Student: What is the target, and where does the binder sit?

Tutor: It is an (S)-ureidoglycine aminohydrolase cupin domain-containing protein from Microbacteriaceae, possibly a single domain of it. A helical minibinder of 72 residues lies against a site made of strands and neighboring loops. All structures and binding effects here are computed, not measured.

Student: The target sequence is: MSEQFITAGSVDAAKREPFEVGEVQWVRRPGEGERDELSAGYWFITPEQTPGPMVVVAHADETIYIIEGRVRIEPEGSAAFEVSAGGSASMNKGVSATWTVLEPTVEFFVYS

The starting binder is: SRDYTLDELLAIGREGIAADPFVFWSPDFQRLKVRLEKVASESGSEEDKARVAAFLQEAYRILNAAAEAALQ

Predicted complex (target, then binder):
């Protein structure tokens, strides 16, 4: 049986730390608890921090909720769509998509 | 059988990215990220945490450049 693991947090830009691109505030870090693939947090990104489109392949199932801002997601072989404040998206592990950050964005994400 | 050091994990990551930048998104590379963060965190060293962040940022830049070249 796994031990009880509980974590909580609210979006707070002062708690940002460096990420591969942009910044992240972790709610649940990779490797916390018993499942390495499960992580969650807030991603902070601006168009200036990633001036071109970026290829992203989901390393685990990913679910996002856009708190503010706007992104464009173009899955390989499918039509592009945008997600803005109040919007959500979810994708299977292995989905390859091109992301474009259109406005300064704060995104809650869960890998699972 | 033995624990890898931070230096060894970084070398593994750099070699992988150099051979094929698109491994960045692979499950194996994602497991490497978890290991890098755990080792750096357990050391308590701000220098080690910065080395991991710098490597991941560099790996992403290499991936993005390769992806842009492939689109042309």
């Amino acid at each position: 049986m796994s031990e009880q693991f509980i974590t909580a947090g609210s979006v707070d830009a002062a708690k940002r730390e460096p990420f591969e691109v942009g910044e992240v505030q972790w709610v649940r870090r990779p490797g916390e608890g018993e499942r390495d693939e499960l992580s969650a947090g807030y991603w902070f990104i601006t168009p200036e921090q990633t001036p071109g489109p970026m290829v992203v392949v989901a390393h685990a199932d990913e679910t996002i909720y856009i708190i503010e801002g706007r992104v464009r997601i173009e899955p390989e072989g499918s039509a592009a769509f945008e997600v803005s404040a109040g919007g959500s998206a979810s994708m299977n592990k292995g989905v390859s998509a091109t992301w474009t950050v259109l406005e300064p964005t704060v995104e809650f994400f869960v890998y699972s | 059988s033995r624990d890898y050091t931070l230096d060894e994990l970084l070398a593994i990551g750099r070699e992988g990215i150099a051979a094929d930048p698109f491994v960045f998104w692979s499950p194996d590379f994602q497991r490497l990220k978890v290991r890098l963060e755990k080792v750096a965190s357990e050391s308590g060293s701000e220098e080690d945490k910065a080395r991991v962040a710098a490597f991941l940022q560099e790996a992403y830049r290499i991936l993005n450049a390769a992806a842009e070249a492939a689109l042309q």

Binder Tyr60, on helix 4, rests against target Val21 and Met54. What happens to binding if we go with Y60I?

Tutor: Predicted binding gets weaker. No reliable pose emerges, so the new contacts are unknown, but isoleucine may be too small to cover that nonpolar patch.

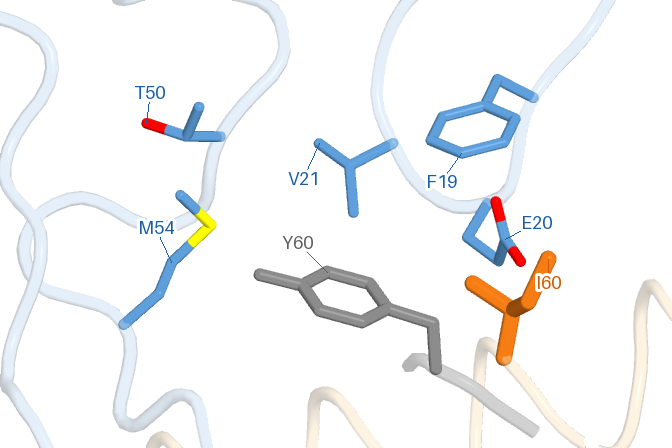
Y60I near target Val21 and Met54, with the old side chain gray, the new one orange and target residues blue. Each close-up shows one of several predicted models, with close polar atoms joined by dashes; some don't hold up in repeat predictions, and the text doesn't count them.

Student: Does the Y60L variant, replacing that same tyrosine, still hold onto the target as well as the start?

Tutor: No, it is expected to hold less well, and its placement is also uncertain. Being hydrophobic seems insufficient here; a broad ring may matter.

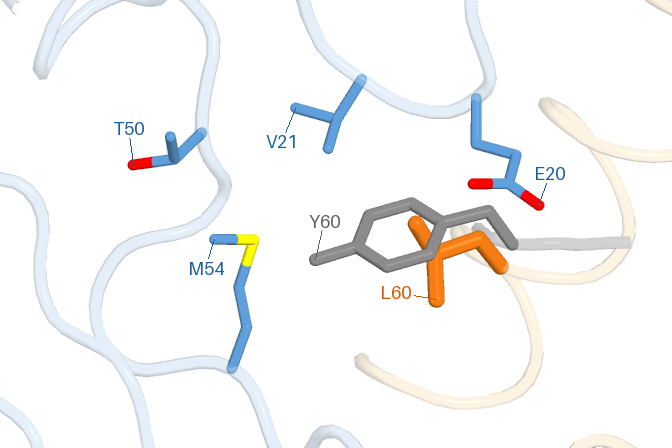
Y60L near target Glu20, Val21 and Met54.

Student: Binder Lys33 forms a salt bridge with target Glu20. Binder Gln57 touches that glutamate and hydrogen-bonds to the target's Phe19 backbone. With K33N+Q57K, is binding tightened or loosened?

Tutor: Loosened, by the look of the prediction, with no dependable pose. Losing either polar interaction could be responsible.

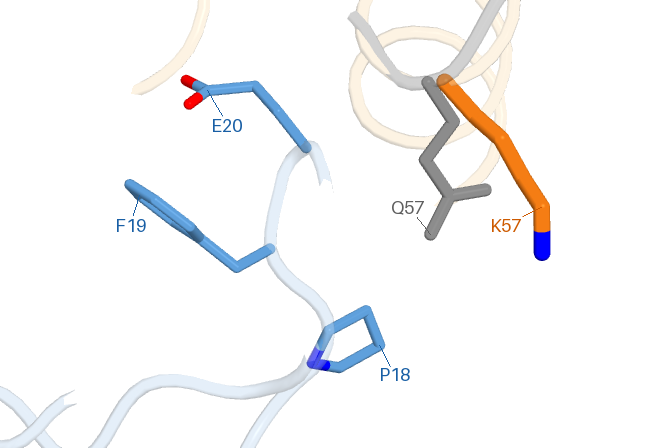
Q57K overlaid on the starting pose, beside target Pro18, Phe19 and Glu20.

Student: Binder Leu56 only grazes target Glu20. What happens with L56P?

Tutor: Modelled binding weakens, and the binder cannot be placed with confidence. Proline lacks the backbone hydrogen that helices rely on, so it probably distorts helix 4.

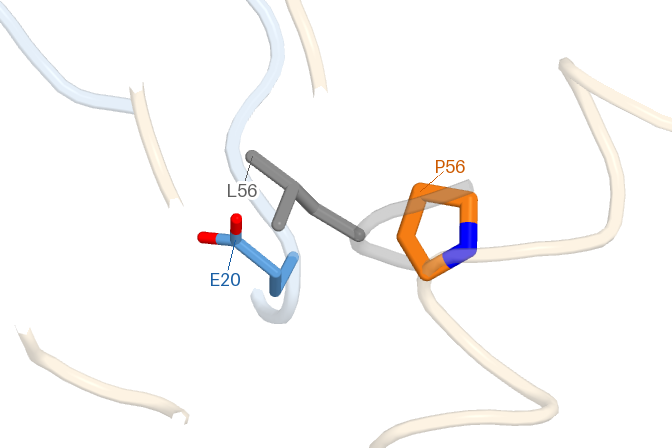
L56P near target Glu20.

Student: Binder Ser41 has no lasting target contact, while Tyr60 meets target Val21 and Met54. Does S41R+Y60W hold on as well as the start?

Tutor: Yes, and far better in the prediction, so it becomes the current lead. Binder Trp60 covers target Glu20, Val21 and Met54, and binder Arg41 lies against target Arg29 despite their like charges. Binder Asn64 also gains contact with target Met54 and a hydrogen bond to the Val55 backbone. The larger ring plausibly seats helix 4 better, but neither replacement can take the credit alone.

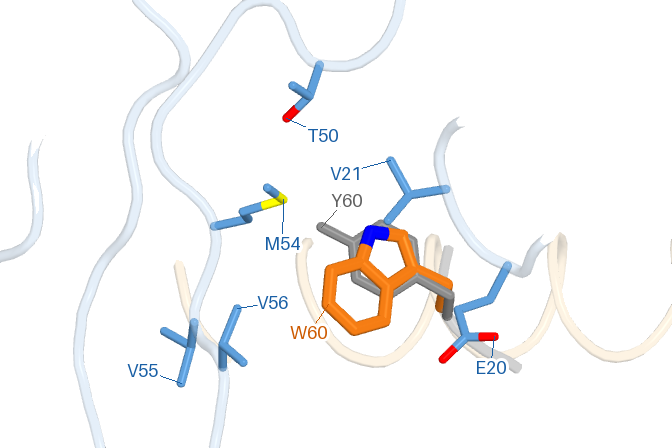
Y60W among target Glu20, Val21, Met54 and Val55.

Student: Back to binder Leu56, just brushing target Glu20. With L56Y, is binding tightened or loosened?

Tutor: Greatly loosened, the prediction says. Tyr56 presses on Glu20 and binder Val34 reaches target Asp36, but binder Arg41 and Ala53 lose their packing against target Arg29 and Pro18, respectively. The bulky ring may tilt the binder.

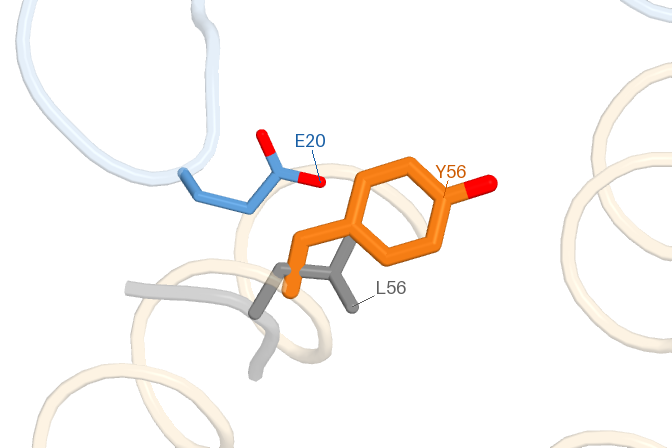
L56Y beside target Glu20.

Student: Binder Phe24, on helix 2, also lies against target Glu20. What happens if we go with F24K?

Tutor: Computed binding gets much weaker. Lys24 forms a salt bridge with Glu20, while binder Trp25 shifts its packing from target Val56 to Val55. The charge pair apparently cannot make up for the ring, which may also help position Trp25.

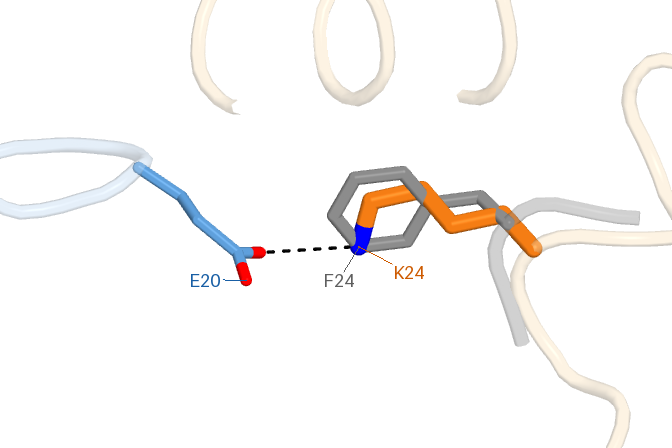
F24K beside target Glu20.

Student: Binder Asn64 touches target Met54 and hydrogen-bonds to the Val55 backbone. Does N64F hold on as well as the current lead?

Tutor: No, it is predicted to hold less well. Phe64 contacts target Pro51 and Met54, but its side chain cannot make that hydrogen bond, which likely outweighs the added packing.

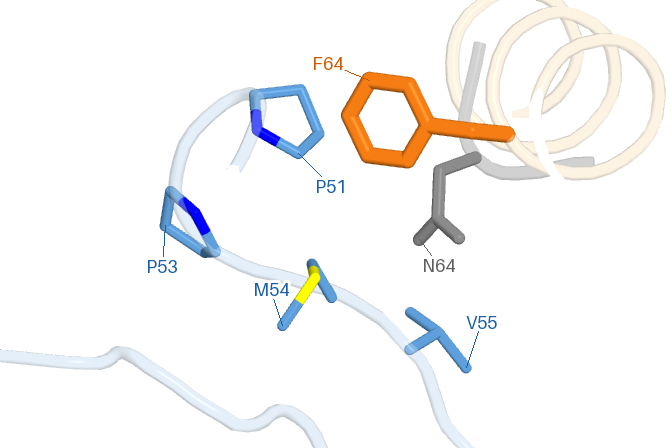
N64F near target Pro51, Pro53, Met54 and Val55.

Student: Binder Leu56 skims target Glu20, and binder Gln57 contacts Glu20 and bonds to the target's Phe19 backbone. Does L56A+Q57V tighten or loosen binding?

Tutor: It loosens it, as modelled. Both new residues touch Glu20, but valine's side chain cannot bond to the backbone. That is a plausible cause, though the alanine may contribute.

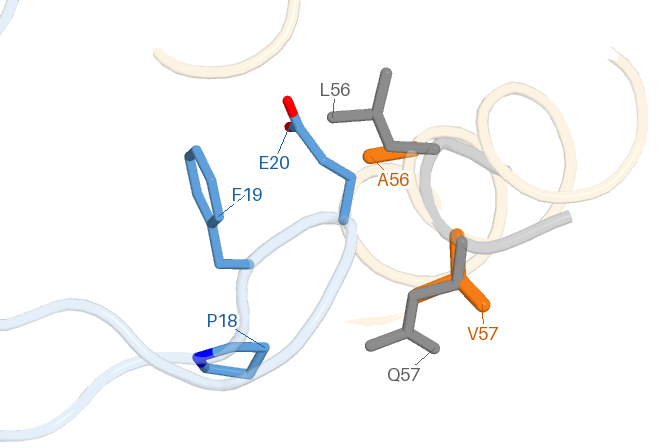
L56A+Q57V beside target Pro18, Phe19 and Glu20.

Student: Binder Glu68 makes no consistent contact with the target. What happens with E68L?

Tutor: Predicted binding improves, and E68L joins the current lead. Leu68 lightly brushes target Pro53 and Val55. Binder Lys33 gains packing against target Glu20, while binder Asn64 loses it against target Met54. Leucine probably suits this nonpolar edge better than a charge does, although such faint contact explains the gain only partly.

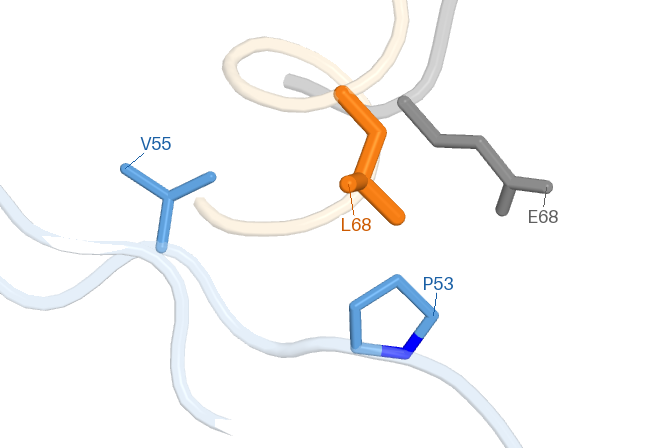
E68L near target Pro53 and Val55.

Student: Binder Phe24 rests on target Glu20, and binder Trp25 on target Val56 and Val57. Does F24Y+W25V still hold on as well?

Tutor: No, its expected hold is weaker. Tyr24 keeps the packing and adds a hydrogen bond to Glu20, and binder Leu68 settles onto target Val55, but Val25 reaches only Val57. Reduced coverage of the strand may be the cost, though the two effects cannot be separated.

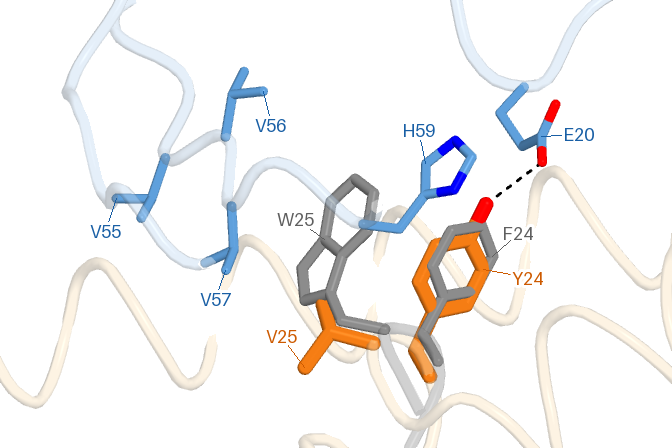
F24Y+W25V near target Glu20, Val56 and Val57.

Student: Binder Trp60 spans target Glu20, Val21 and Met54. With W60V, is binding tightened or loosened?

Tutor: Sharply loosened, according to the prediction. Val60 retains only Glu20, and binder Ala53 and Leu56 lose their packing on target Pro18 and Glu20, respectively. Together with the isoleucine and leucine variants, this suggests that the position needs a large aromatic ring.

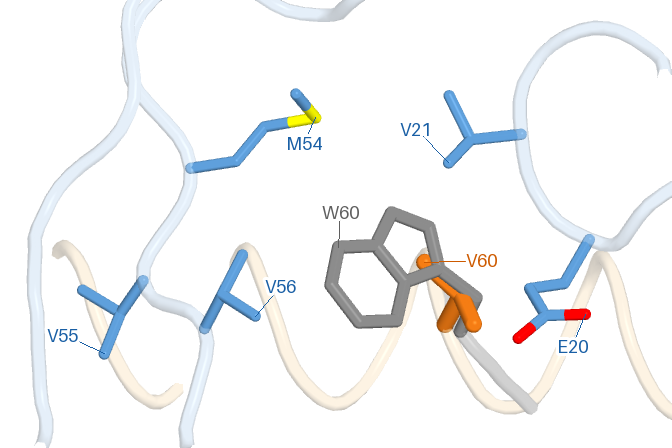
W60V among target Glu20, Val21 and Met54.

Student: In the current lead, binder Arg41 lies against target Arg29, and binder Leu56 against target Glu20. What happens with R41Y+L56V?

Tutor: Computed binding gets weaker. Both new residues keep those partners, the like-charge pairing with Arg29 disappears, and binder Trp60 gains target Pro51. The contacts do not explain this result.

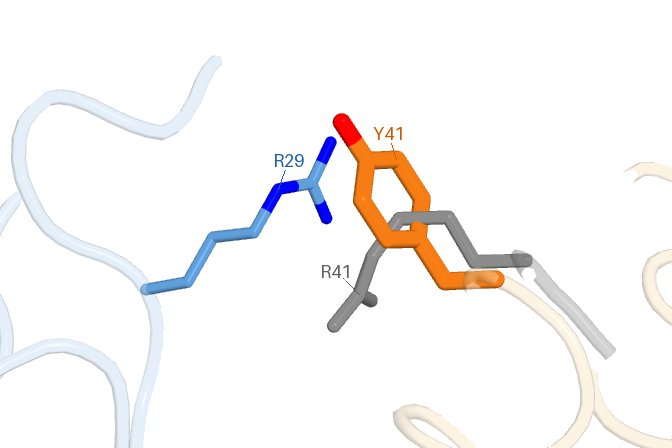
R41Y beside target Arg29.

Student: Binder Trp25 covers target Val56 and Val57, and binder Arg41 meets target Arg29. Does W25L+R41D hold on as well as the current lead?

Tutor: No, it is predicted to hold far less well. Leu25 touches only Val57, and Asp41 finds no stable partner, despite being opposite in charge to Arg29. Both shorter side chains seem to sacrifice packing, and either could dominate the loss.

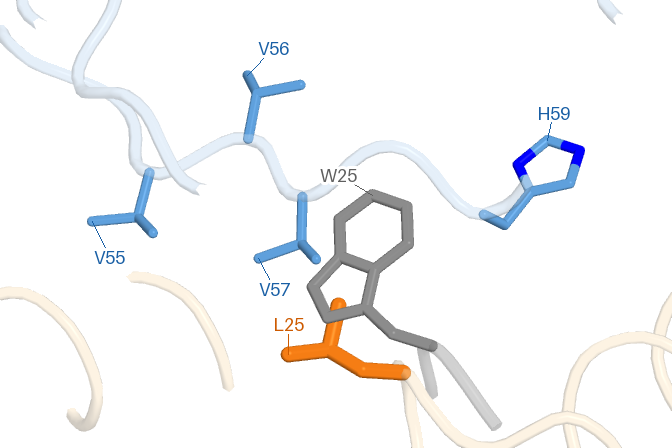
W25L near target Val55, Val56, Val57 and His59.

Student: Binder Glu37, on helix 3, sits close to target Glu20, which is also negative. With E37R, is binding tightened or loosened?

Tutor: Tightened, by the look of the prediction, so E37R is carried forward. Arg37 forms a salt bridge with Glu20 and lies against target Phe19. Binder Trp60 and Leu68 gain packing on target Pro51 and Val55, respectively, while binder Leu56 eases off Glu20. Turning repulsion into attraction is the likely benefit.

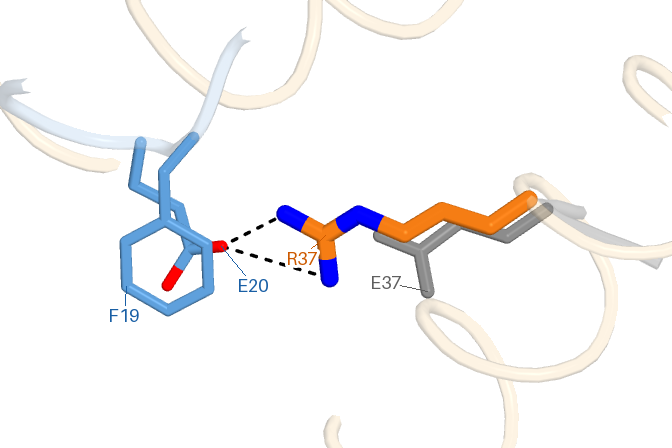
E37R beside target Phe19 and Glu20.

Student: Binder Asn64 now hydrogen-bonds to the target backbone at Pro53 and Val55. What happens with N64F in this setting?

Tutor: Modelled binding gets much weaker. Phe64 touches target Gly52 and Met54, but the hydrogen bonds vanish, as does the packing that binder Trp60 and Leu68 have just gained. Asparagine appears to anchor this end of helix 4.

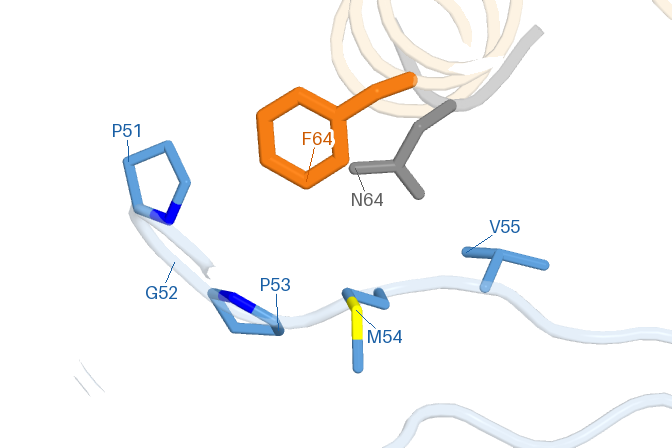
N64F near target Gly52, Pro53, Met54 and Val55.

Student: Which design ranks highest overall?

Tutor: The one carrying E37R+S41R+Y60W+E68L, which has a confidently modelled interface and is predicted to bind far better than the start. Its sequence is: SRDYTLDELLAIGREGIAADPFVFWSPDFQRLKVRLRKVARESGSEEDKARVAAFLQEAWRILNAAALAALQ

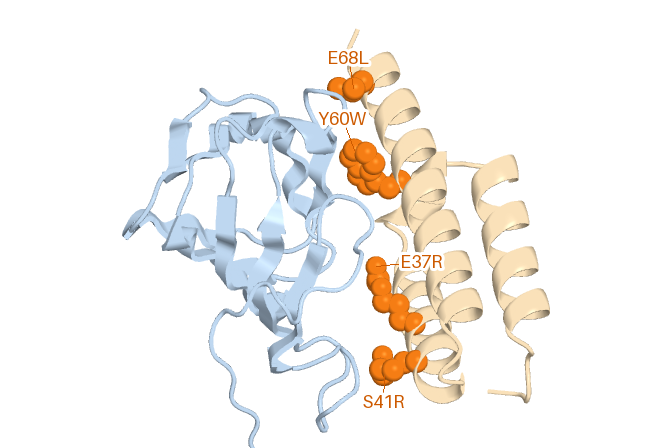
The whole final complex, with the target pale blue, the binder pale orange and the side chains that differ from the start as orange spheres.

Student: So what does this target want from a binder?

Tutor: The predictions favor surrounding target Glu20 with both packing and positive charge: binder Phe24 supplies a ring, and Lys33 and Arg37 supply salt bridges. They favor a large aromatic at binder position 60, over target Val21 and Met54, and a nonpolar residue such as leucine at 68, beside target Val55. They also favor a small amide at binder position 64 to bond with the target backbone.

Binder Trp25 on the target strand, Gln57 at the loop backbone and Arg41 beside target Arg29 look worth keeping, although their evidence, like that for binder Lys33, comes from paired replacements.

In the binder, the predictions argue against aliphatic residues at 60, lysine at 24, a negative charge at 37, phenylalanine at 64, and proline or tyrosine at 56. A new contact here seems a poor trade when it costs an existing aromatic contact or a hydrogen bond to the target backbone.